The surface this nanobody covers on TusB, a protein from Vibrionaceae, centres on a hydrophobic helical patch of two phenylalanines and a valine. Beside it, strands and loops contribute more nonpolar side chains and a lysine, and several acidic residues lie around them.

Target sequence: MLHIVKSLNKLDLALQYRLNGDDILLVESATYAGNPKYYRHALLKRVLDNVFLLEEDVIARGILNLISDHISLISFDDFVELTAKHAQSISW

Starting nanobody: QVQLQESGGGLVEAGGSLRLSCLGSGLPLSDYITGWFRQAPGKEREFVASIYFRTGSTNYADSVKGRFTISRDNAKNTVYLQMSSLKPEDTAVYYCAGVNYDTGPVWGQGTQVTVSS

Co-folded model of the target and the binder:
Amino acid sequence: MLHIVKSLNKLDLALQYRLNGDDILLVESATYAGNPKYYRHALLKRVLDNVFLLEEDVIARGILNLISDHISLISFDDFVELTAKHAQSISW
Amino acid sequence: QVQLQESGGGLVEAGGSLRLSCLGSGLPLSDYITGWFRQAPGKEREFVASIYFRTGSTNYADSVKGRFTISRDNAKNTVYLQMSSLKPEDTAVYYCAGVNYDTGPVWGQGTQVTVSS
Repeated sequence: MLHIVKSLNKLDLALQYRLNGDDILLVESATYAGNPKYYRHALLKRVLDNVFLLEEDVIARGILNLISDHISLISFDDFVELTAKHAQSISW
Repeated sequence: QVQLQESGGGLVEAGGSLRLSCLGSGLPLSDYITGWFRQAPGKEREFVASIYFRTGSTNYADSVKGRFTISRDNAKNTVYLQMSSLKPEDTAVYYCAGVNYDTGPVWGQGTQVTVSS
């Protein structure tokens, strides 16, 4: 399953519902979770291989230089591939 | 149901120009990240260009930068790909695609572009 997380206050719940093989795409304000100085950033450490940030949102919010080097940024072409990889998506 | 319809393909000589259109129906494309992919015979589908719905920011594959321009007209619910300085290597079926945060990807049926030398 693909979890599309749109806001920071839903990240903890999305991680709680995540199963092995599920991917997490952070979009909109949830992209701030990619900043190591975000106080709940450590929640992502257990799932780093499955967490992605939408680059278009990161750039639009002016936070590209704040995002951890360990978190993958993806763009439109990868977003399309990620939605095709999973049978279902859920938005938070 | 959401549908995408491409148009504007055809045969053009090298160095020429074409404008592709992607018309959305059943949804406002202003809610989608929209873009173009292409697939030549015997090759994998490749990314060409995209436009981000919130800011109108654009992204291009290196092979088309400076020659292709993506744009949108929200009033017509249409995304365009202006292609110039066309090369035989640009010959492919061009597909429009859209994705948002709530649905899977939507694809058009494709339009053939053929660039002759």

At the start, the binder's framework residues F37, F47 and W107 join V99 of CDR3 over the target's F76, F79 and V80, while CDR2 meets the target's acidic E28, E56 and D57. Numbering is sequential along each chain and follows no antibody scheme. All structures and binding effects here are computed, not observed in an experiment. Each variant is built on the best design so far, called the working design, and compared with it.

## Proline at 104

What does G104→P do in CDR3, where the glycine has no lasting contact with the target? The variant is far inferior by the score, and the model cannot place it reliably. Proline may restrict the loop unfavorably in this sequence, though no lost contact explains the result.

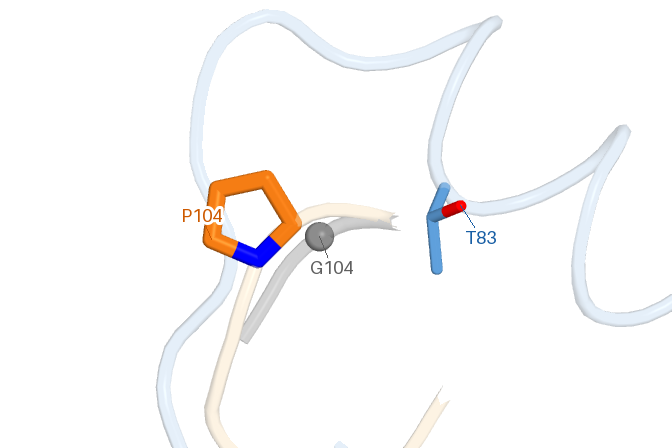
G104→P near target T83, overlaid on the earlier design's pose, with the old residue gray, the new one orange and the target blue. Each close-up shows one of several predicted models, with close polar atoms joined by dashes; the text goes by what most predictions agree on, which may be fewer bonds.

## Methionine at 57

Binder S57, in CDR2, also makes no consistent contact, so how does S57→M fare? The modelled interface improves, and M57 enters the working design. The methionine lies against the target's E56 and I59, suggesting that its long, nonpolar side chain covers surface that serine is too short to use.

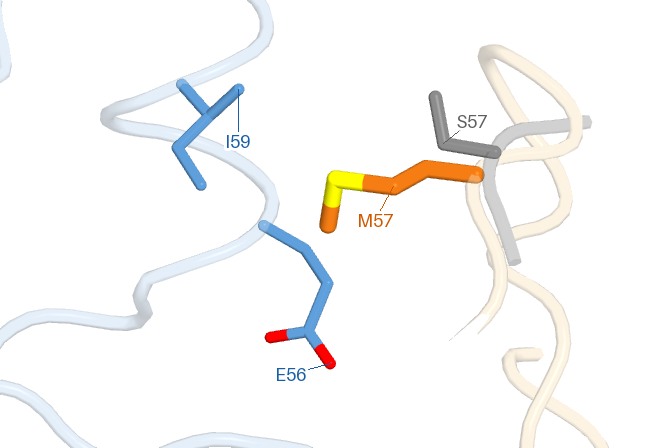
S57→M beside target E56 and I59.

## Valine at 34

T34 in CDR1 only grazes the target's F76. Does T34→V, which trades a hydroxyl for a methyl group, matter? By the model, this variant is much less likely to bind, and no dependable complex emerges. So faint a contact cannot account for the drop, which may originate within the nanobody.

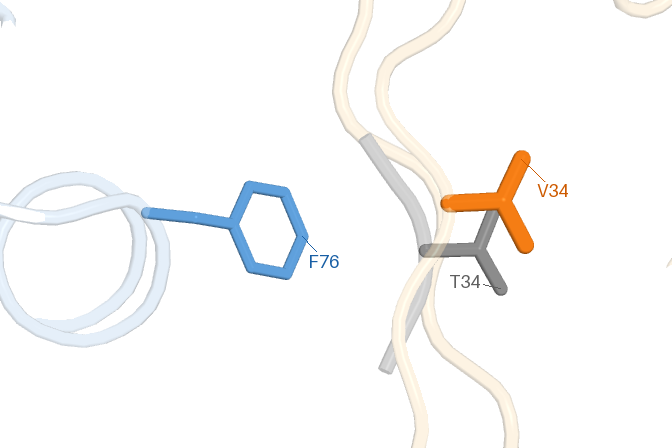
T34→V near target F76.

## Tyrosine at 50

S50 in CDR2 rests against the target's F76. What happens when S50→Y puts a ring there? The modelled interface deteriorates, so serine stays. The tyrosine touches F76 and lies against target E56, forming a hydrogen bond to it, while binder Y52 gains contact with target A60. These extra contacts do not explain the decline, but the ring may be too bulky for the space.

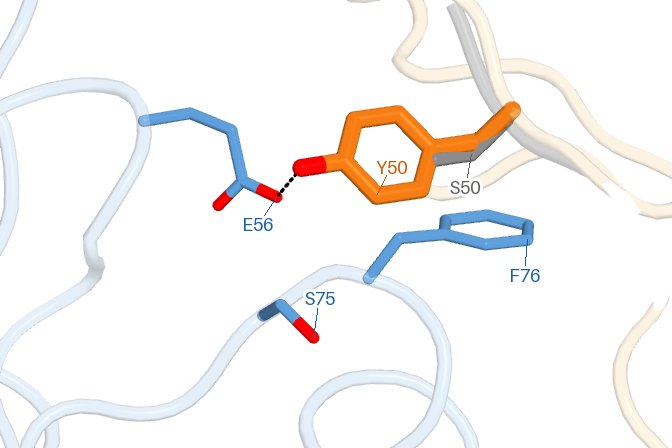
S50→Y among target E56, S75 and F76.

## Positions 34, 50, 97 and 102

What comes of combining T34→V, S50→L, A97→Y and D102→W? Binder S50 sits on the target's F76, which T34 and A97 just brush, and D102 in CDR3 has a salt bridge to target K6 and a hydrogen bond to target S91. The combination is far inferior by the score, with no trustworthy placement. Crowding near F76 and the lost charge are plausible causes, but T34→V was already very damaging alone.

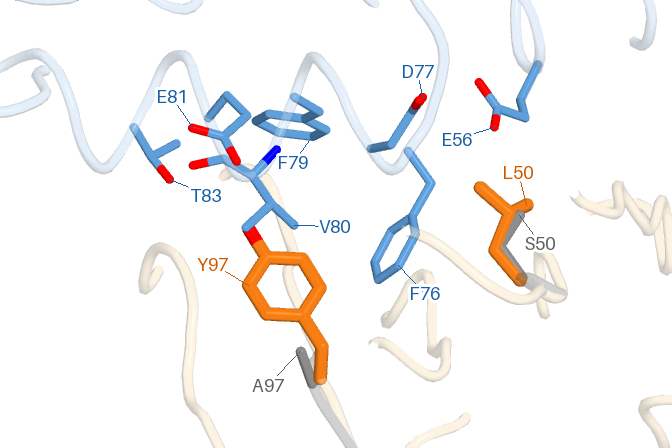
A97→Y and S50→L overlaid on the earlier design's pose, with target residues including E56, F76, F79 and V80.

## Phenylalanine at 102

How does D102→F fare by itself, replacing the partner of target K6 and S91 with an aromatic ring? The model finds binding much less likely and settles on no clear arrangement. Phenylalanine's side chain can supply neither the salt bridge nor the hydrogen bond, which suggests that this site prefers an acid.

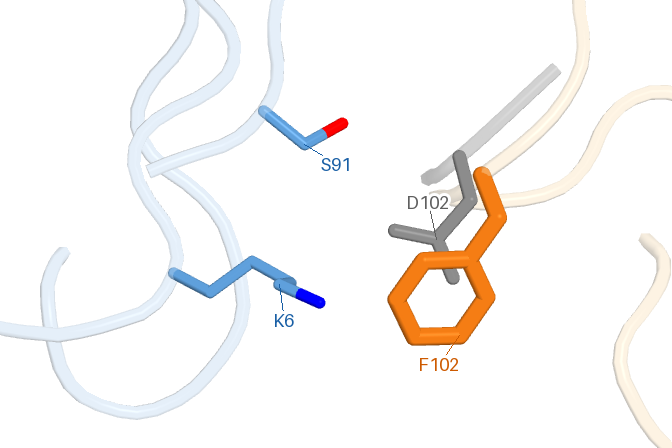
D102→F near target K6 and S91, overlaid on the earlier design's pose.

## Positions 33, 59, 100 and 101

Binder I33 contacts target L54, F76 and F79, while N59 and N100 skim target E56 and F79, respectively. Y101 in CDR3 nestles among target K6, V27, E28 and F79, with hydrogen bonds to D57 and, through the backbone, S91. What do I33→L, N59→V, N100→D and Y101→F do together?

The variant is far inferior by the score, and its position on the target is uncertain. Phenylalanine lacks the hydroxyl that reached D57, but with four simultaneous substitutions, none can be singled out.

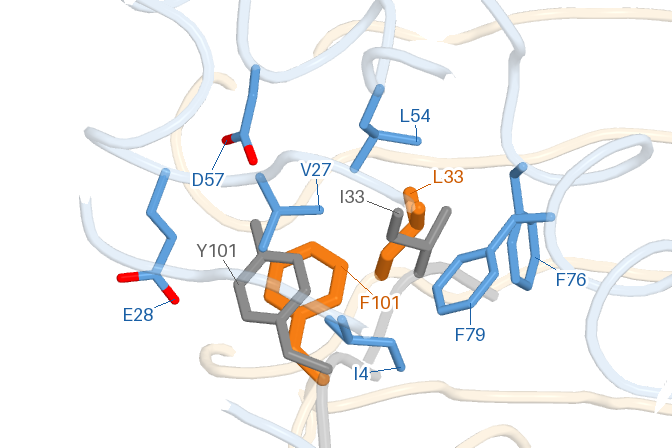
Y101→F and I33→L with target I4, V27, E28, L54, D57, F76 and F79.

## Alanine at 105

P105 in CDR3 leans on the target's T83. What is the effect of P105→A? It is predicted to stabilize the complex, and A105 joins the working design. The alanine only lightly touches target V80 and T83, so added contact is not the explanation. Removing proline's ring may let the loop settle more comfortably, and it frees a backbone NH for hydrogen bonding.

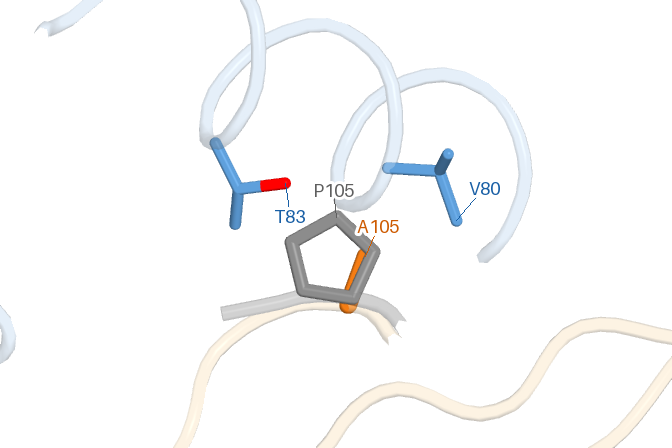
P105→A beside target V80 and T83.

## Aspartate at 101

Binder Y101 now lies against target K6, V27, E28, L54 and F79, keeping its hydrogen bonds to D57 and S91. What follows from Y101→D? The variant is much less likely to bind, by the model, which finds no reliable fit. Aspartate probably leaves the ring's space unfilled while bringing a negative charge close to the target's E28 and D57.

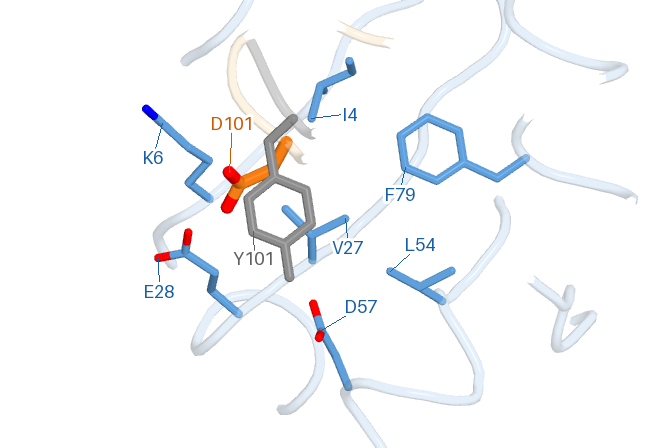
Y101→D among target I4, K6, V27, E28, L54, D57 and F79.

## Valine at 34 alongside A105

With A105 in place and T34 still at the edge of target F76, how does T34→V behave? Once more it is far inferior by the score and yields no convincing complex. The contacts again offer no explanation.

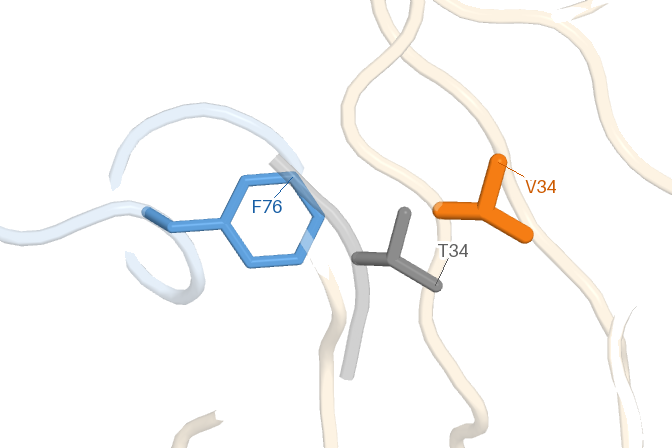
T34→V next to target F76.

## Glycine at 54

R54 in CDR2 forms a salt bridge with the target's E28. What happens when R54→G removes the side chain? The substitution is predicted to destabilize the complex, so arginine remains. Glycine makes no lasting contact, and although binder Y52 gains contact with target D57 and A60, this apparently does not offset the lost positive charge or a looser loop.

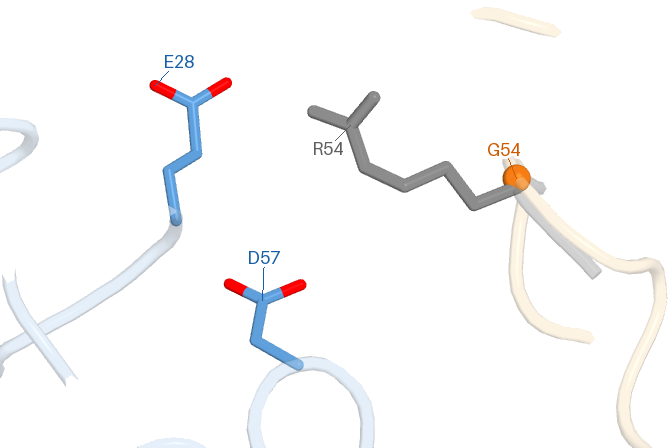
R54→G near target E28 and D57.

## Positions 34, 55, 102 and 104

What about T34→V, T55→G, D102→E and G104→P together? Beforehand, binder T34 grazes target F76, T55 rests on A60, D102 pairs with K6 and S91, and G104 brushes T83. The variant is superior by the score, and all four substitutions pass into the working design.

E102 keeps both of aspartate's polar interactions, V34 and P104 remain marginal contacts, and G55 has no regular partner. Binder Y52 and M57 now reach target A60, perhaps using room that T55 vacated. Binder Y101 gains target I4, but it and I33 lose target L54, and the salt bridge from binder R54 to E28 disappears.

T34→V and G104→P each fared very badly alone, so their effects evidently depend on the surrounding sequence. Which substitution brings the gain cannot be separated out.

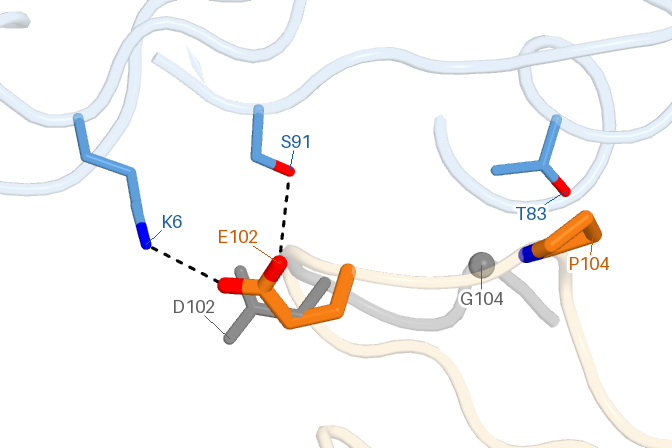
D102→E and G104→P with target K6, T83 and S91.

## Asparagine at 31

D31 in CDR1 has no regular partner on the target. Does removing its charge with D31→N make a difference? The score is essentially unchanged, and the working design keeps D31. Asparagine does not engage the target either.

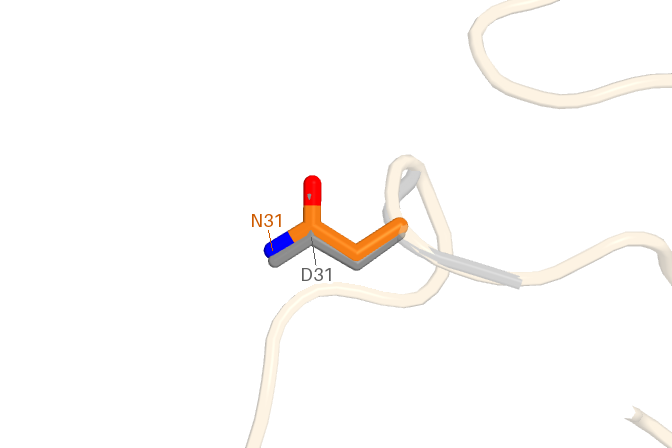
D31→N, with no target residue near enough to draw.

## Glycine at 103

T103 in CDR3 only skims the target's T83, so what does T103→G do? The modelled interface improves, and G103 is carried forward. The glycine lightly touches target T83 and S89, while binder Y101 picks up contact with target F79. A more flexible backbone may help seat that nearby tyrosine.

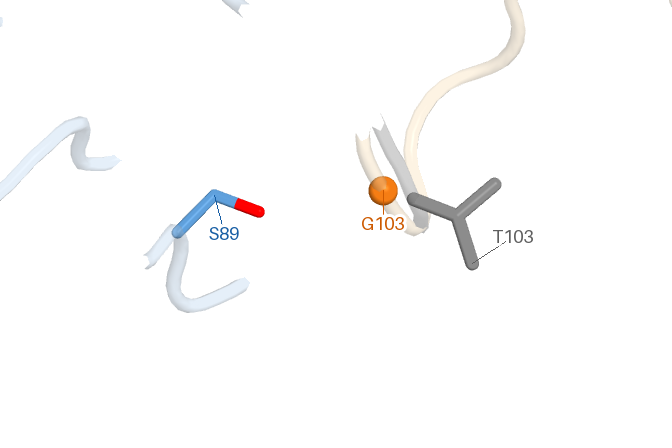
T103→G beside target S89.

## Phenylalanine at 101

Binder Y101 is surrounded by target I4, K6, V27, E28 and F79, and still bonds to D57 and S91. What happens when Y101→F removes only its hydroxyl? The variant is less likely to bind, by the model, and tyrosine stays.

Phenylalanine retains the ring contacts and the backbone bond to S91, and adds target L54. It loses the hydrogen bond to D57, however, and binder Y52 loses target A60. The ring seems sufficient to occupy the site, with the hydroxyl providing a useful extra anchor.

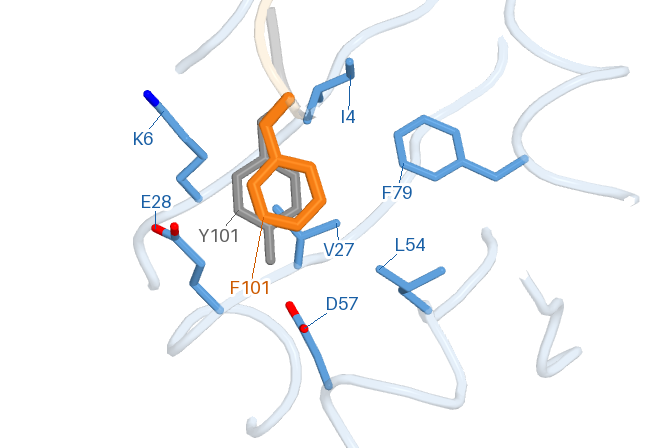
Y101→F among target I4, K6, V27, E28, L54, D57 and F79.

## Threonine at 28

How does the design respond to P28→T, at a CDR1 position with no sustained target contact? It is about equally likely to bind, by the model, and P28 is retained. Threonine also stays clear of the target, which probably explains the indifference.

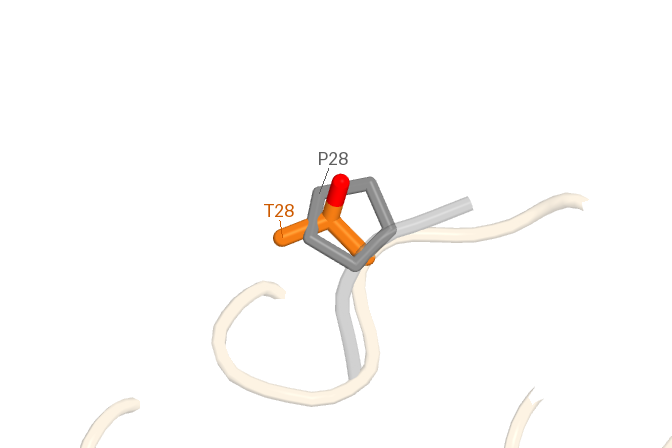
P28→T, with no target residue close enough to show.

## Asparagine at 31 alongside G103

Binder D31 still lacks a steady contact now that G103 is present. What does D31→N do here? The variant is again roughly level by the score and is not adopted. N31 finds no partner, so this charge appears to matter little.

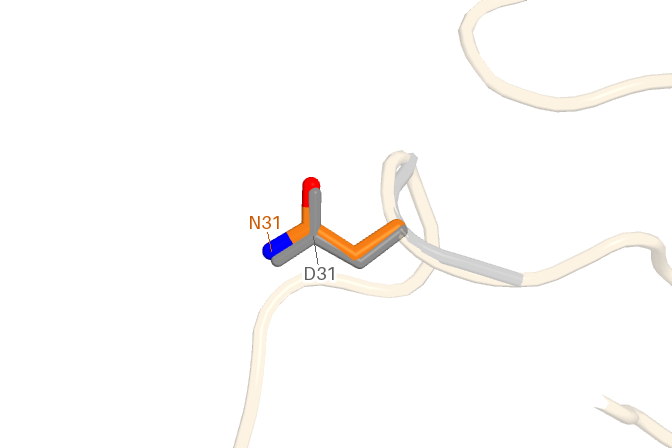
D31→N, with no target residue within drawing range.

## Serine at 57

Binder M57 now spans the target's E56, I59 and A60. What is the effect of M57→S in this setting? It is predicted to destabilize the complex, so methionine is kept.

Serine scarcely reaches E56. Binder I33 gains target F79 and binder N59 forms a hydrogen bond to E56, but Y52 loses A60, Y101 loses its bond to D57, and E102 loses its salt bridge to K6. Methionine may therefore help position the whole nanobody as well as cover its own patch.

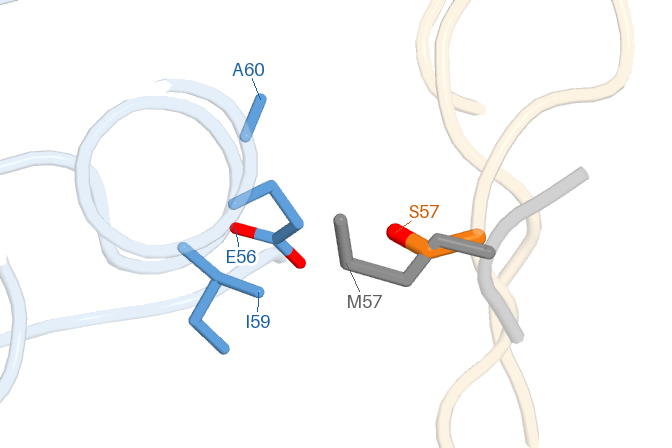
M57→S beside target E56, I59 and A60.

## The resulting design

The best design overall is the one reached with T103→G, which also carries T34→V, T55→G, S57→M, D102→E, G104→P and P105→A. It is far superior to the start by the score, and its interface is predicted with confidence.

Final nanobody: QVQLQESGGGLVEAGGSLRLSCLGSGLPLSDYIVGWFRQAPGKEREFVASIYFRGGMTNYADSVKGRFTISRDNAKNTVYLQMSSLKPEDTAVYYCAGVNYEGPAVWGQGTQVTVSS

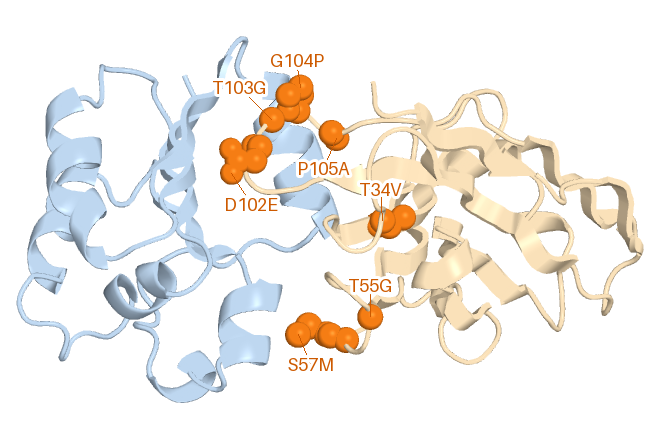
The final complex, with the target pale blue, the binder pale orange and side chains that differ from the start as orange spheres.

## What TusB wants from a binder

The predictions favor a hydrophobic face over the target's F76, F79 and V80, supplied here by binder I33, F37, F47, V99 and W107, though none was varied alone. Beside it, they prefer a small serine to tyrosine at 50, and a long, nonpolar methionine at 57, which joins Y52 on the target helix bearing E56 and A60.

In CDR3, they favor tyrosine at 101, with its ring enclosed and its hydroxyl on target D57, and an acid at 102 for target K6 and S91. Small residues suit 103 and 105, with A105 making a backbone hydrogen bond to target T83 in the final model.

The predictions argue against aspartate or phenylalanine at 101, an aromatic ring at 102, serine at 57 and, where it removes a salt bridge, glycine at 54. V34 and P104 call for caution, since they are favored only in the combination that also brings G55 and E102.